The binder covers a patch of β-strands and neighbouring loops on a bacterial DUF3630 family protein, a surface where hydrophobic and aromatic side chains lie among many charged ones, mostly acidic. The binder is an antibody Fv. All structures, and the direction of every shift in binding, are computed and have not been checked by measurement.

Target sequence: MIRFSNPKKEKTASETESLELTEAGSWLSFPPFAEKYVKQIGAKIKRKIEAPYMHLWEIEYEGAVLNFVYDDFPNGISIEPKDKSGQDAVEKLYKLALSQSDPNGL

Starting Fv: VH: EVQLVQSGAEVKKPGSSVKVSCKASGYTFTSHIMHWVRQAPGQGLEWIGEIKTDYGTTKYNQKFKDRATLTVDKSTSTAYMELSSLRSEDTAVYYCARRSGSPGYGYFEVWGQGTLVTVSS VL: DIQMTQSPSSVSASVGDRVTITCKASQSIYKFLAWYQQKPGKSPKLLIYKGGSRQSGVPSRFSDSGSGTDFTLTISSLQPEDFATYFCQQLLRFPFTFGGGTKVEIK

Folding the sequences together gives this model.
Amino acid sequence: MIRFSNPKKEKTASETESLELTEAGSWLSFPPFAEKYVKQIGAKIKRKIEAPYMHLWEIEYEGAVLNFVYDDFPNGISIEPKDKSGQDAVEKLYKLALSQSDPNGL
Amino acid sequence: EVQLVQSGAEVKKPGSSVKVSCKASGYTFTSHIMHWVRQAPGQGLEWIGEIKTDYGTTKYNQKFKDRATLTVDKSTSTAYMELSSLRSEDTAVYYCARRSGSPGYGYFEVWGQGTLVTVSS
Amino acid sequence: DIQMTQSPSSVSASVGDRVTITCKASQSIYKFLAWYQQKPGKSPKLLIYKGGSRQSGVPSRFSDSGSGTDFTLTISSLQPEDFATYFCQQLLRFPFTFGGGTKVEIK
């Protein structure tokens, strides 16, 4: 089971909130990590995009489409809503991550 | 307030070099990528390259790779762009621009005021 | 390199007009697109990024639409401060390329 030591929410430029999971990611480790975490939370992968700074995976969680993101600077891993309709789903994932938090997690 | 302040305009002869500075303030300098872009008179924007400000890792547009050098001085929170072997077609306004934070998709959120470099004999 | 073809190169419009600017990528860039506004003698200013997100402080009259290769910036009711040059930029692949620009001029 993947656990995080300090999951937190941050406000986005579009007035939604993102779930910031960790800054312990890497380019090479994100794909196998993301496959495991998506399965753990019961989400489905819709699309995987590679860009110069990021892996962007579109995932579906409880009917909402979210962006599961690795950004290479500062090696952060986050989940953000694609638009405001996904905000409740992100809130649920935040509470789940808190309930599973571990000081020795990622 | 986040600010990028660039050095003043320069007039250069063909074959020489120019070094433009970009001093950053209002944020943690080492936590954001710095980009360099130029704009020739009456023309569009052209990306020169980027530098990761923590360890100085660079990526260049291949057009400039042999002539451009991007550096940083972390102690003064300043980025530099040097362009060598100048030609008249290098006459342009040169901008520094800071990348957005994560998850920013790489867009250029804050721009310096620009530095006009004129190359003429 | 991904080429960004922007049109029109200029448009003359009056205050209150609806203005539409198009940007076409030579290959799919998904949502890795940004729009910038540049006034004469000034540096570019970010307007819209990631295919629809407005930068804080950008008026709601600015919107975009598009998918894959074809993108549109719309100013729904042109204001005096909107007379400027507009650029699109792709952010999917190095080198990051810009459209040629669209100058919006007073009629």

Binder residues carry H: for the heavy chain or L: for the light chain, and target residues have no prefix. Numbering runs sequentially along each chain and follows no antibody scheme. Each design is made from and compared with the template, the best design so far.

Do L:K50D and L:F94Y cost any binding, when L:Lys50 in CDR-L2 forms a salt bridge with Glu80 and L:Phe94 in CDR-L3 rests against Pro52 and Tyr53?

No, predicted binding holds, and the starting Fv remains the template. L:Asp50 makes no steady contact, while L:Tyr94 keeps both ring contacts and adds a hydrogen bond to Tyr53. A loss and a gain may cancel, or both may be minor.

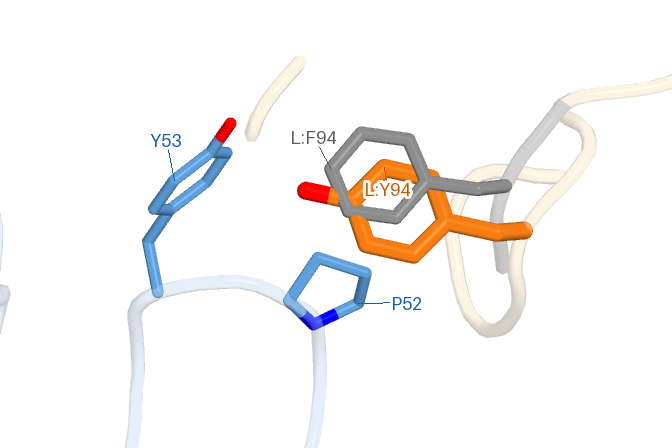
L:F94Y beside Pro52 and Tyr53, with the old side chain in gray, the new one in orange and target residues in blue. Each close-up shows one of several predicted models, with close polar atoms joined by dashes; the text counts only contacts that most of the models share.

Do H:G106I and L:S53G make a better or a worse binder, given that H:Gly106 in CDR-H3 only grazes Tyr53 and L:Ser53 in CDR-L2 hardly reaches Ser14?

A better binder is predicted, and both changes enter the template. H:Ile106 lies against Tyr53 and Met54, while L:Gly53 stays at the fringe. Nearby contacts shift: H:Lys52 gains Phe73, for example, and H:Arg99 loses its salt bridge to Asp72. Filling a hydrophobic gap with isoleucine is a plausible explanation, but the two changes are not tested apart.

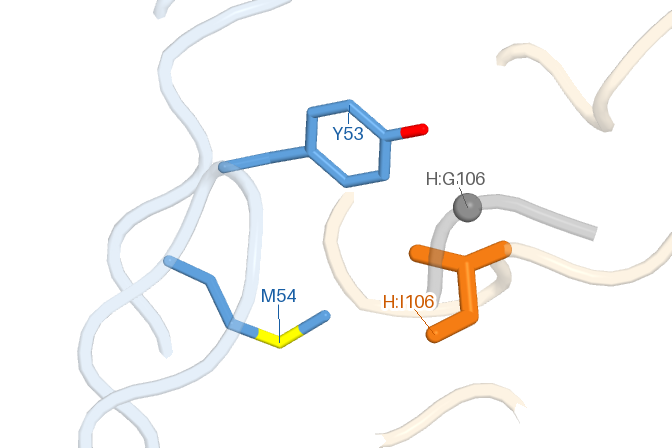
H:G106I with Tyr53 and Met54.

Does H:P103R, which replaces a CDR-H3 proline lying against Asp71, give the target a stronger partner than the template?

No, the prediction is a weaker one, so the proline stays. The arginine reaches Glu10 and forms a salt bridge with Glu23, but H:Ile106 loses Met54 and L:Phe96 loses Tyr53. Proline may hold the loop in a useful shape that a new charge pair cannot make up for.

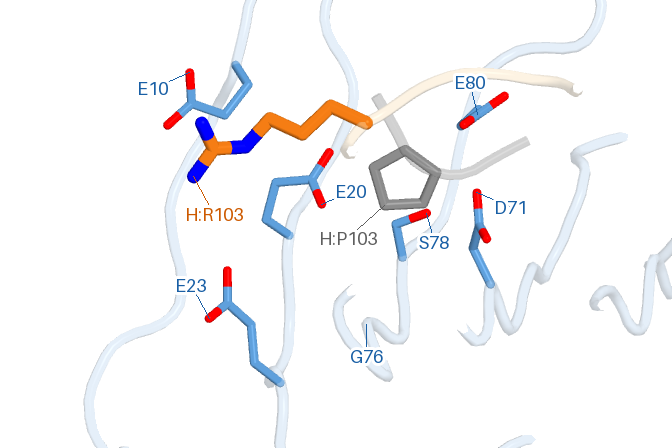
H:P103R among target residues including Glu10, Glu23 and Asp71.

Is there a cost to L:K31E, a charge reversal in CDR-L1 where the lysine only brushes Leu56 and Asn67?

No, it gains predicted binding and joins the template. L:Glu31 forms a salt bridge with Lys82, and the backbone of L:Gly52 picks up a hydrogen bond to Ser14. The new pairing seems to outweigh the like charge of nearby Glu58, so even a mostly acidic surface can have a place for an acid.

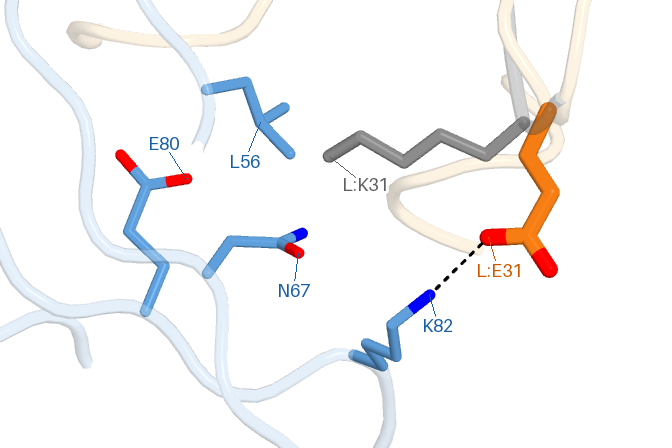
L:K31E with Leu56, Asn67, Glu80 and Lys82.

Is the binder better or worse with H:Y105S, which removes a CDR-H3 ring that sits against Thr12 and Glu80?

It is computed to be worse, and the tyrosine is kept. Serine has no lasting contact with the target, and the hydrogen bond from L:Gly52 to Ser14 also goes. The small side chain probably cannot span the distance that the ring does.

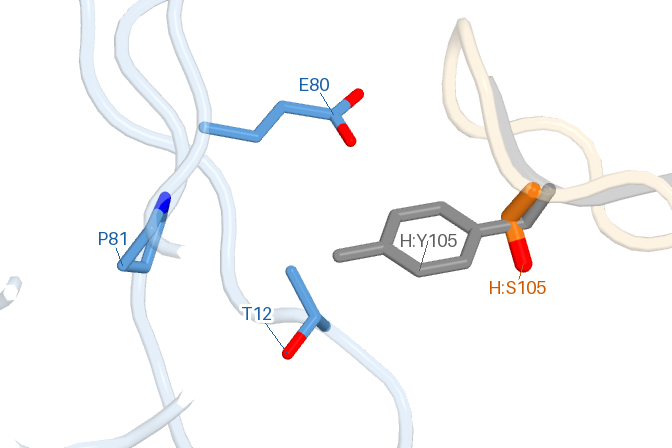
H:Y105S with Thr12, Glu80 and Pro81.

Does the target get a stronger partner from H:K52M, where the CDR-H2 lysine forms a salt bridge with Asp72 and leans on Phe73?

No, a weaker one is expected, and the template stands. Methionine touches Tyr53 and Phe73 but cannot pair with Asp72, and H:Glu50, H:Arg99 and H:Ile106 all lose their packing with Tyr53. Lysine seems to suit this spot because it offers both a hydrocarbon stem for the ring and a charged tip for the acid.

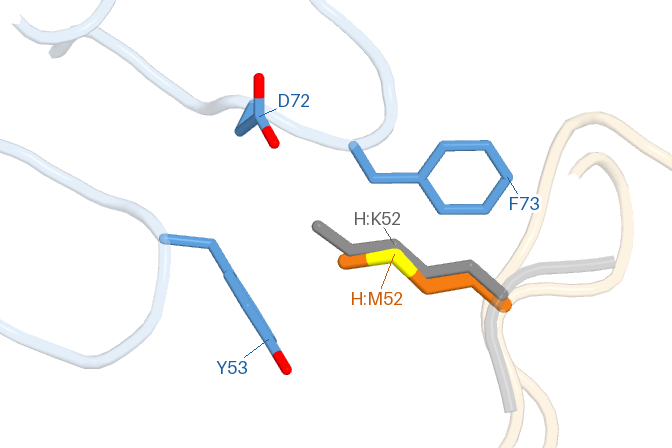
H:K52M with Tyr53, Asp72 and Phe73.

Does H:E50V cost anything, when this CDR-H2 glutamate both lies against Tyr53 and hydrogen-bonds to it?

Yes, a great deal of predicted binding is lost, and the change is dropped. Valine makes no steady contact, H:Ile33 and H:Arg99 let go of Tyr53, and H:Asp54 lets go of Phe73. New hydrogen bonds elsewhere do not compensate. The glutamate probably holds Tyr53 in position for its other partners, which a short nonpolar side chain cannot do.

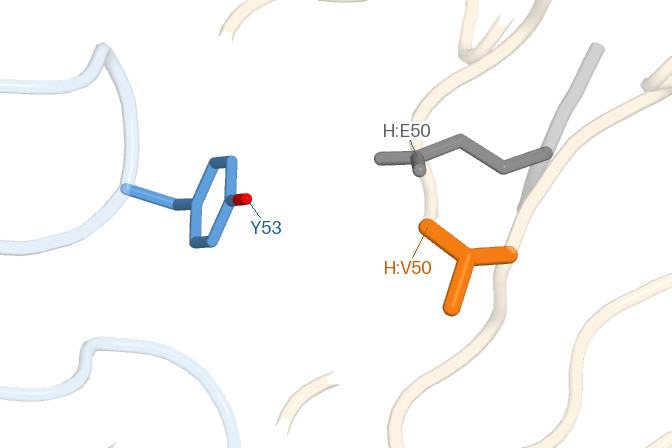
H:E50V with Tyr53.

Does H:I106L, which swaps the CDR-H3 isoleucine touching Tyr53 for its isomer, make a better or a worse binder?

A worse one is predicted, so isoleucine remains. Leucine contacts Met54 instead of Tyr53, and H:Arg99 and L:Phe96 lose Tyr53 too. Since size and hydrophobicity are nearly unchanged, the position of the side chain's branch is the likely cause.

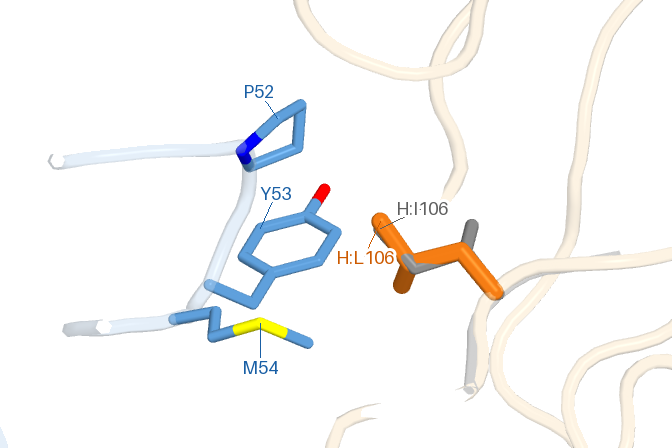
H:I106L with Pro52, Tyr53 and Met54.

Do H:E50F and L:G53H make a stronger partner, replacing the glutamate bonded to Tyr53 and the CDR-L2 glycine that skims Ser14?

No, the prediction is a far weaker one, and neither change is kept. The Fv cannot be placed reliably on the target, so there are no new contacts to interpret. Losing the glutamate's hydrogen bond would fit the valine result at the same position, though the histidine may also contribute.

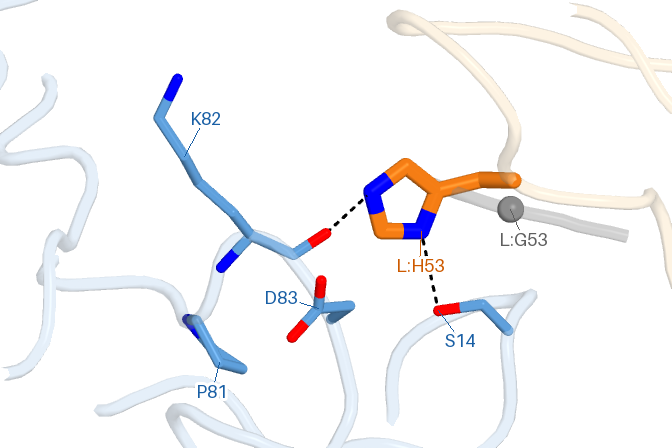
L:G53H with Ser14, Pro81, Lys82 and Asp83.

Is any binding given up with L:L92Y, where the CDR-L3 leucine rests on Ala51?

No, modelled binding improves, and this design becomes the template. The tyrosine also rests on Ala51, and H:Ile106 gains a contact with Pro52. A broad ring may cover the small alanine better and help seat the neighbouring loops, but the contacts explain the gain only in part.

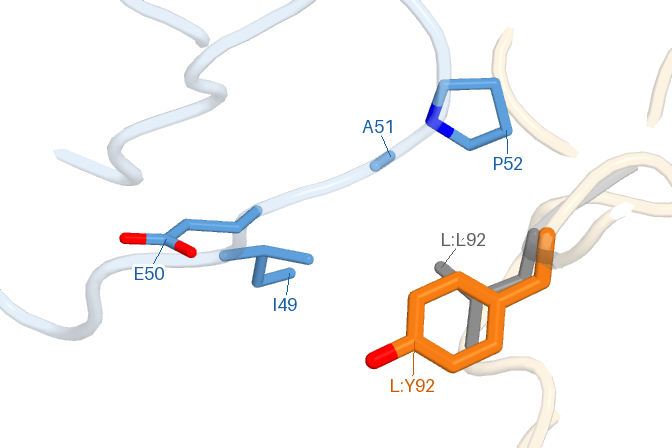
L:L92Y with Ile49, Glu50, Ala51 and Pro52.

Is the binder better or worse after H:I33V, which shortens a CDR-H1 isoleucine in contact with Tyr53 and Phe73?

It is predicted to be worse, and the template is unchanged. Valine keeps Phe73 but not Tyr53. H:Ile106 also loses Pro52, and L:Glu31 loses a salt bridge that it makes with Arg47 in the current template. Isoleucine's extra carbon appears necessary to reach both rings.

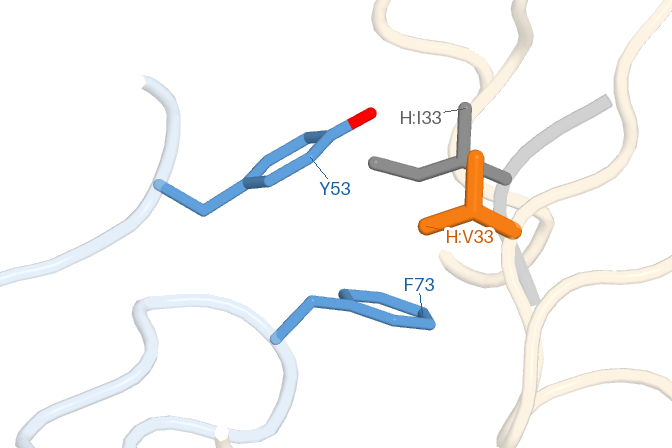
H:I33V with Tyr53 and Phe73.

Does L:F32L offer the target a stronger partner, when this CDR-L1 phenylalanine covers Ile49, Ala51 and Leu56?

No, an equivalent one is computed, and phenylalanine stays. Leucine only brushes Ala51, Met54 and Leu56, and H:Ile106 loses Pro52. The thinner contacts do not explain the even result, though it suggests that a ring is not essential here.

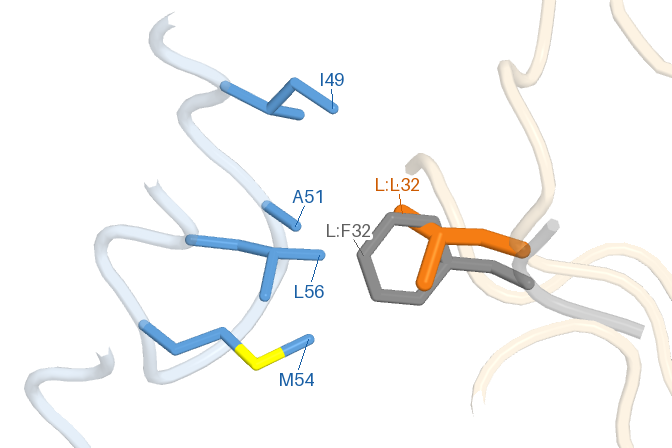
L:F32L with Ile49, Ala51, Met54 and Leu56.

Does L:R54Y carry a cost, at a CDR-L2 arginine that has no lasting hold on the target?

No cost is predicted, nor any gain, so the template stays as it is. The tyrosine just grazes Ser14. This position probably lies too far out for the swap to matter.

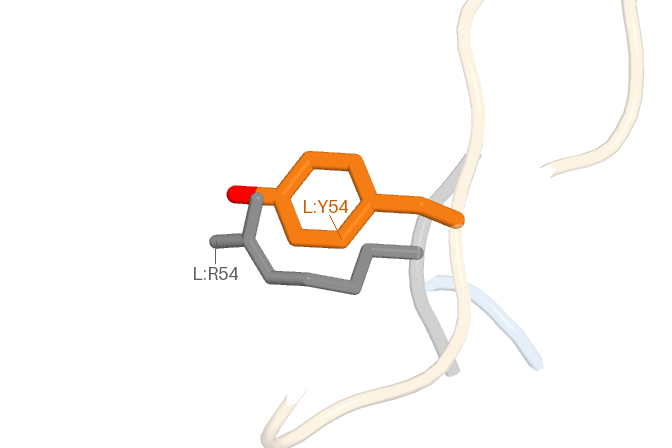
L:R54Y, with no target residue close enough to be drawn.

Does L:F96S make a better or a worse binder, given that this CDR-L3 ring presses against Pro52 and Tyr53?

A worse binder is expected, and the change is set aside. Serine keeps neither contact, while H:Arg99 loses Tyr53 and H:Ile106 loses Pro52. Added contacts from H:Pro103 do not make up the difference. The ring likely forms one wall of the pocket around this target loop.

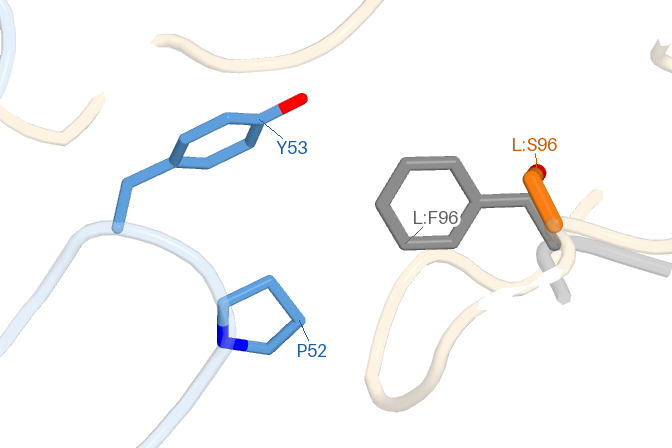
L:F96S with Pro52 and Tyr53.

Do H:R99K and L:F94E yield a stronger partner, when H:Arg99 in CDR-H3 lies along Tyr53, pairs with Asp71 and hydrogen-bonds to the Phe73 backbone, and L:Phe94 touches Pro52 and Tyr53?

No, a far weaker one is predicted, and both changes are dropped. Lysine keeps only the Asp71 salt bridge, and glutamate only the Pro52 contact. H:Ile106 and L:Phe96 also lose Tyr53, although H:Lys52 and H:Lys59 move against it. Lysine lacks arginine's flat, multiply bonding head, and glutamate puts a charge where a ring had been, so either change or both may be responsible.

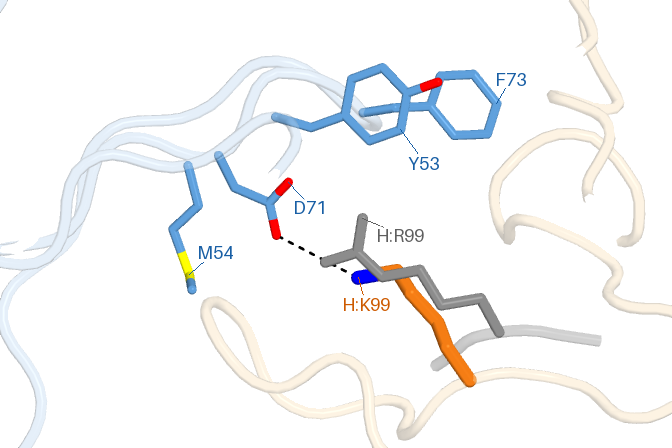
H:R99K with Tyr53, Met54, Asp71 and Phe73.

The best design overall carries H:G106I, L:K31E, L:S53G and L:L92Y. It is predicted to bind far better than the starting Fv, and its interface is modelled with confidence.

Its sequence: VH: EVQLVQSGAEVKKPGSSVKVSCKASGYTFTSHIMHWVRQAPGQGLEWIGEIKTDYGTTKYNQKFKDRATLTVDKSTSTAYMELSSLRSEDTAVYYCARRSGSPGYIYFEVWGQGTLVTVSS VL: DIQMTQSPSSVSASVGDRVTITCKASQSIYEFLAWYQQKPGKSPKLLIYKGGGRQSGVPSRFSDSGSGTDFTLTISSLQPEDFATYFCQQLYRFPFTFGGGTKVEIK

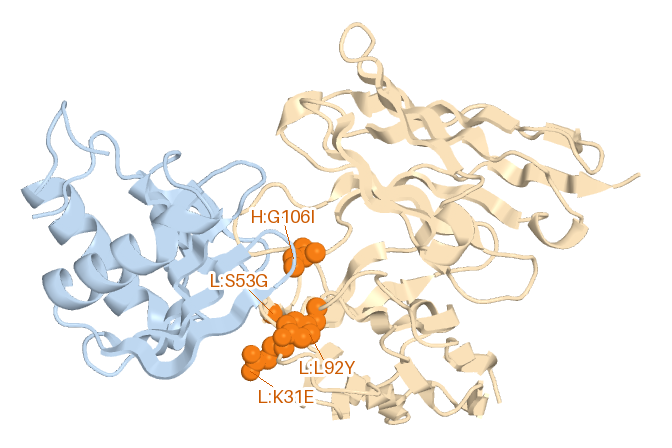
The whole final complex, with the target in pale blue, the binder in pale orange and the side chains that differ from the start as orange spheres.

What does this target want from a binder?

The predictions favor a close-fitting pocket around the loop residues Pro52 and Tyr53, extending to Phe73. That means a hydrogen-bonding H:Glu50, the particular length and branching of H:Ile33 and H:Ile106, and the rings of L:Phe94 and L:Phe96, with tyrosine apparently tolerated in place of L:Phe94. Beside the pocket, they favor long basic side chains that both pair with an acid and lie against a ring: H:Arg99 at Asp71 and H:Lys52 at Asp72.

Over the strands, they favor L:Tyr92 on Ala51, an acidic L:Glu31 within reach of Arg47 or Lys82, and keeping H:Pro103 and H:Tyr105 in CDR-H3. There is some latitude at L:Phe32 and L:Arg54. The changes to avoid are those that shrink or reshape the side chains around Tyr53, or replace H:Glu50 or H:Lys52 with nonpolar residues. In these predictions, extra contacts at the rim do not repay a looser hold on Tyr53.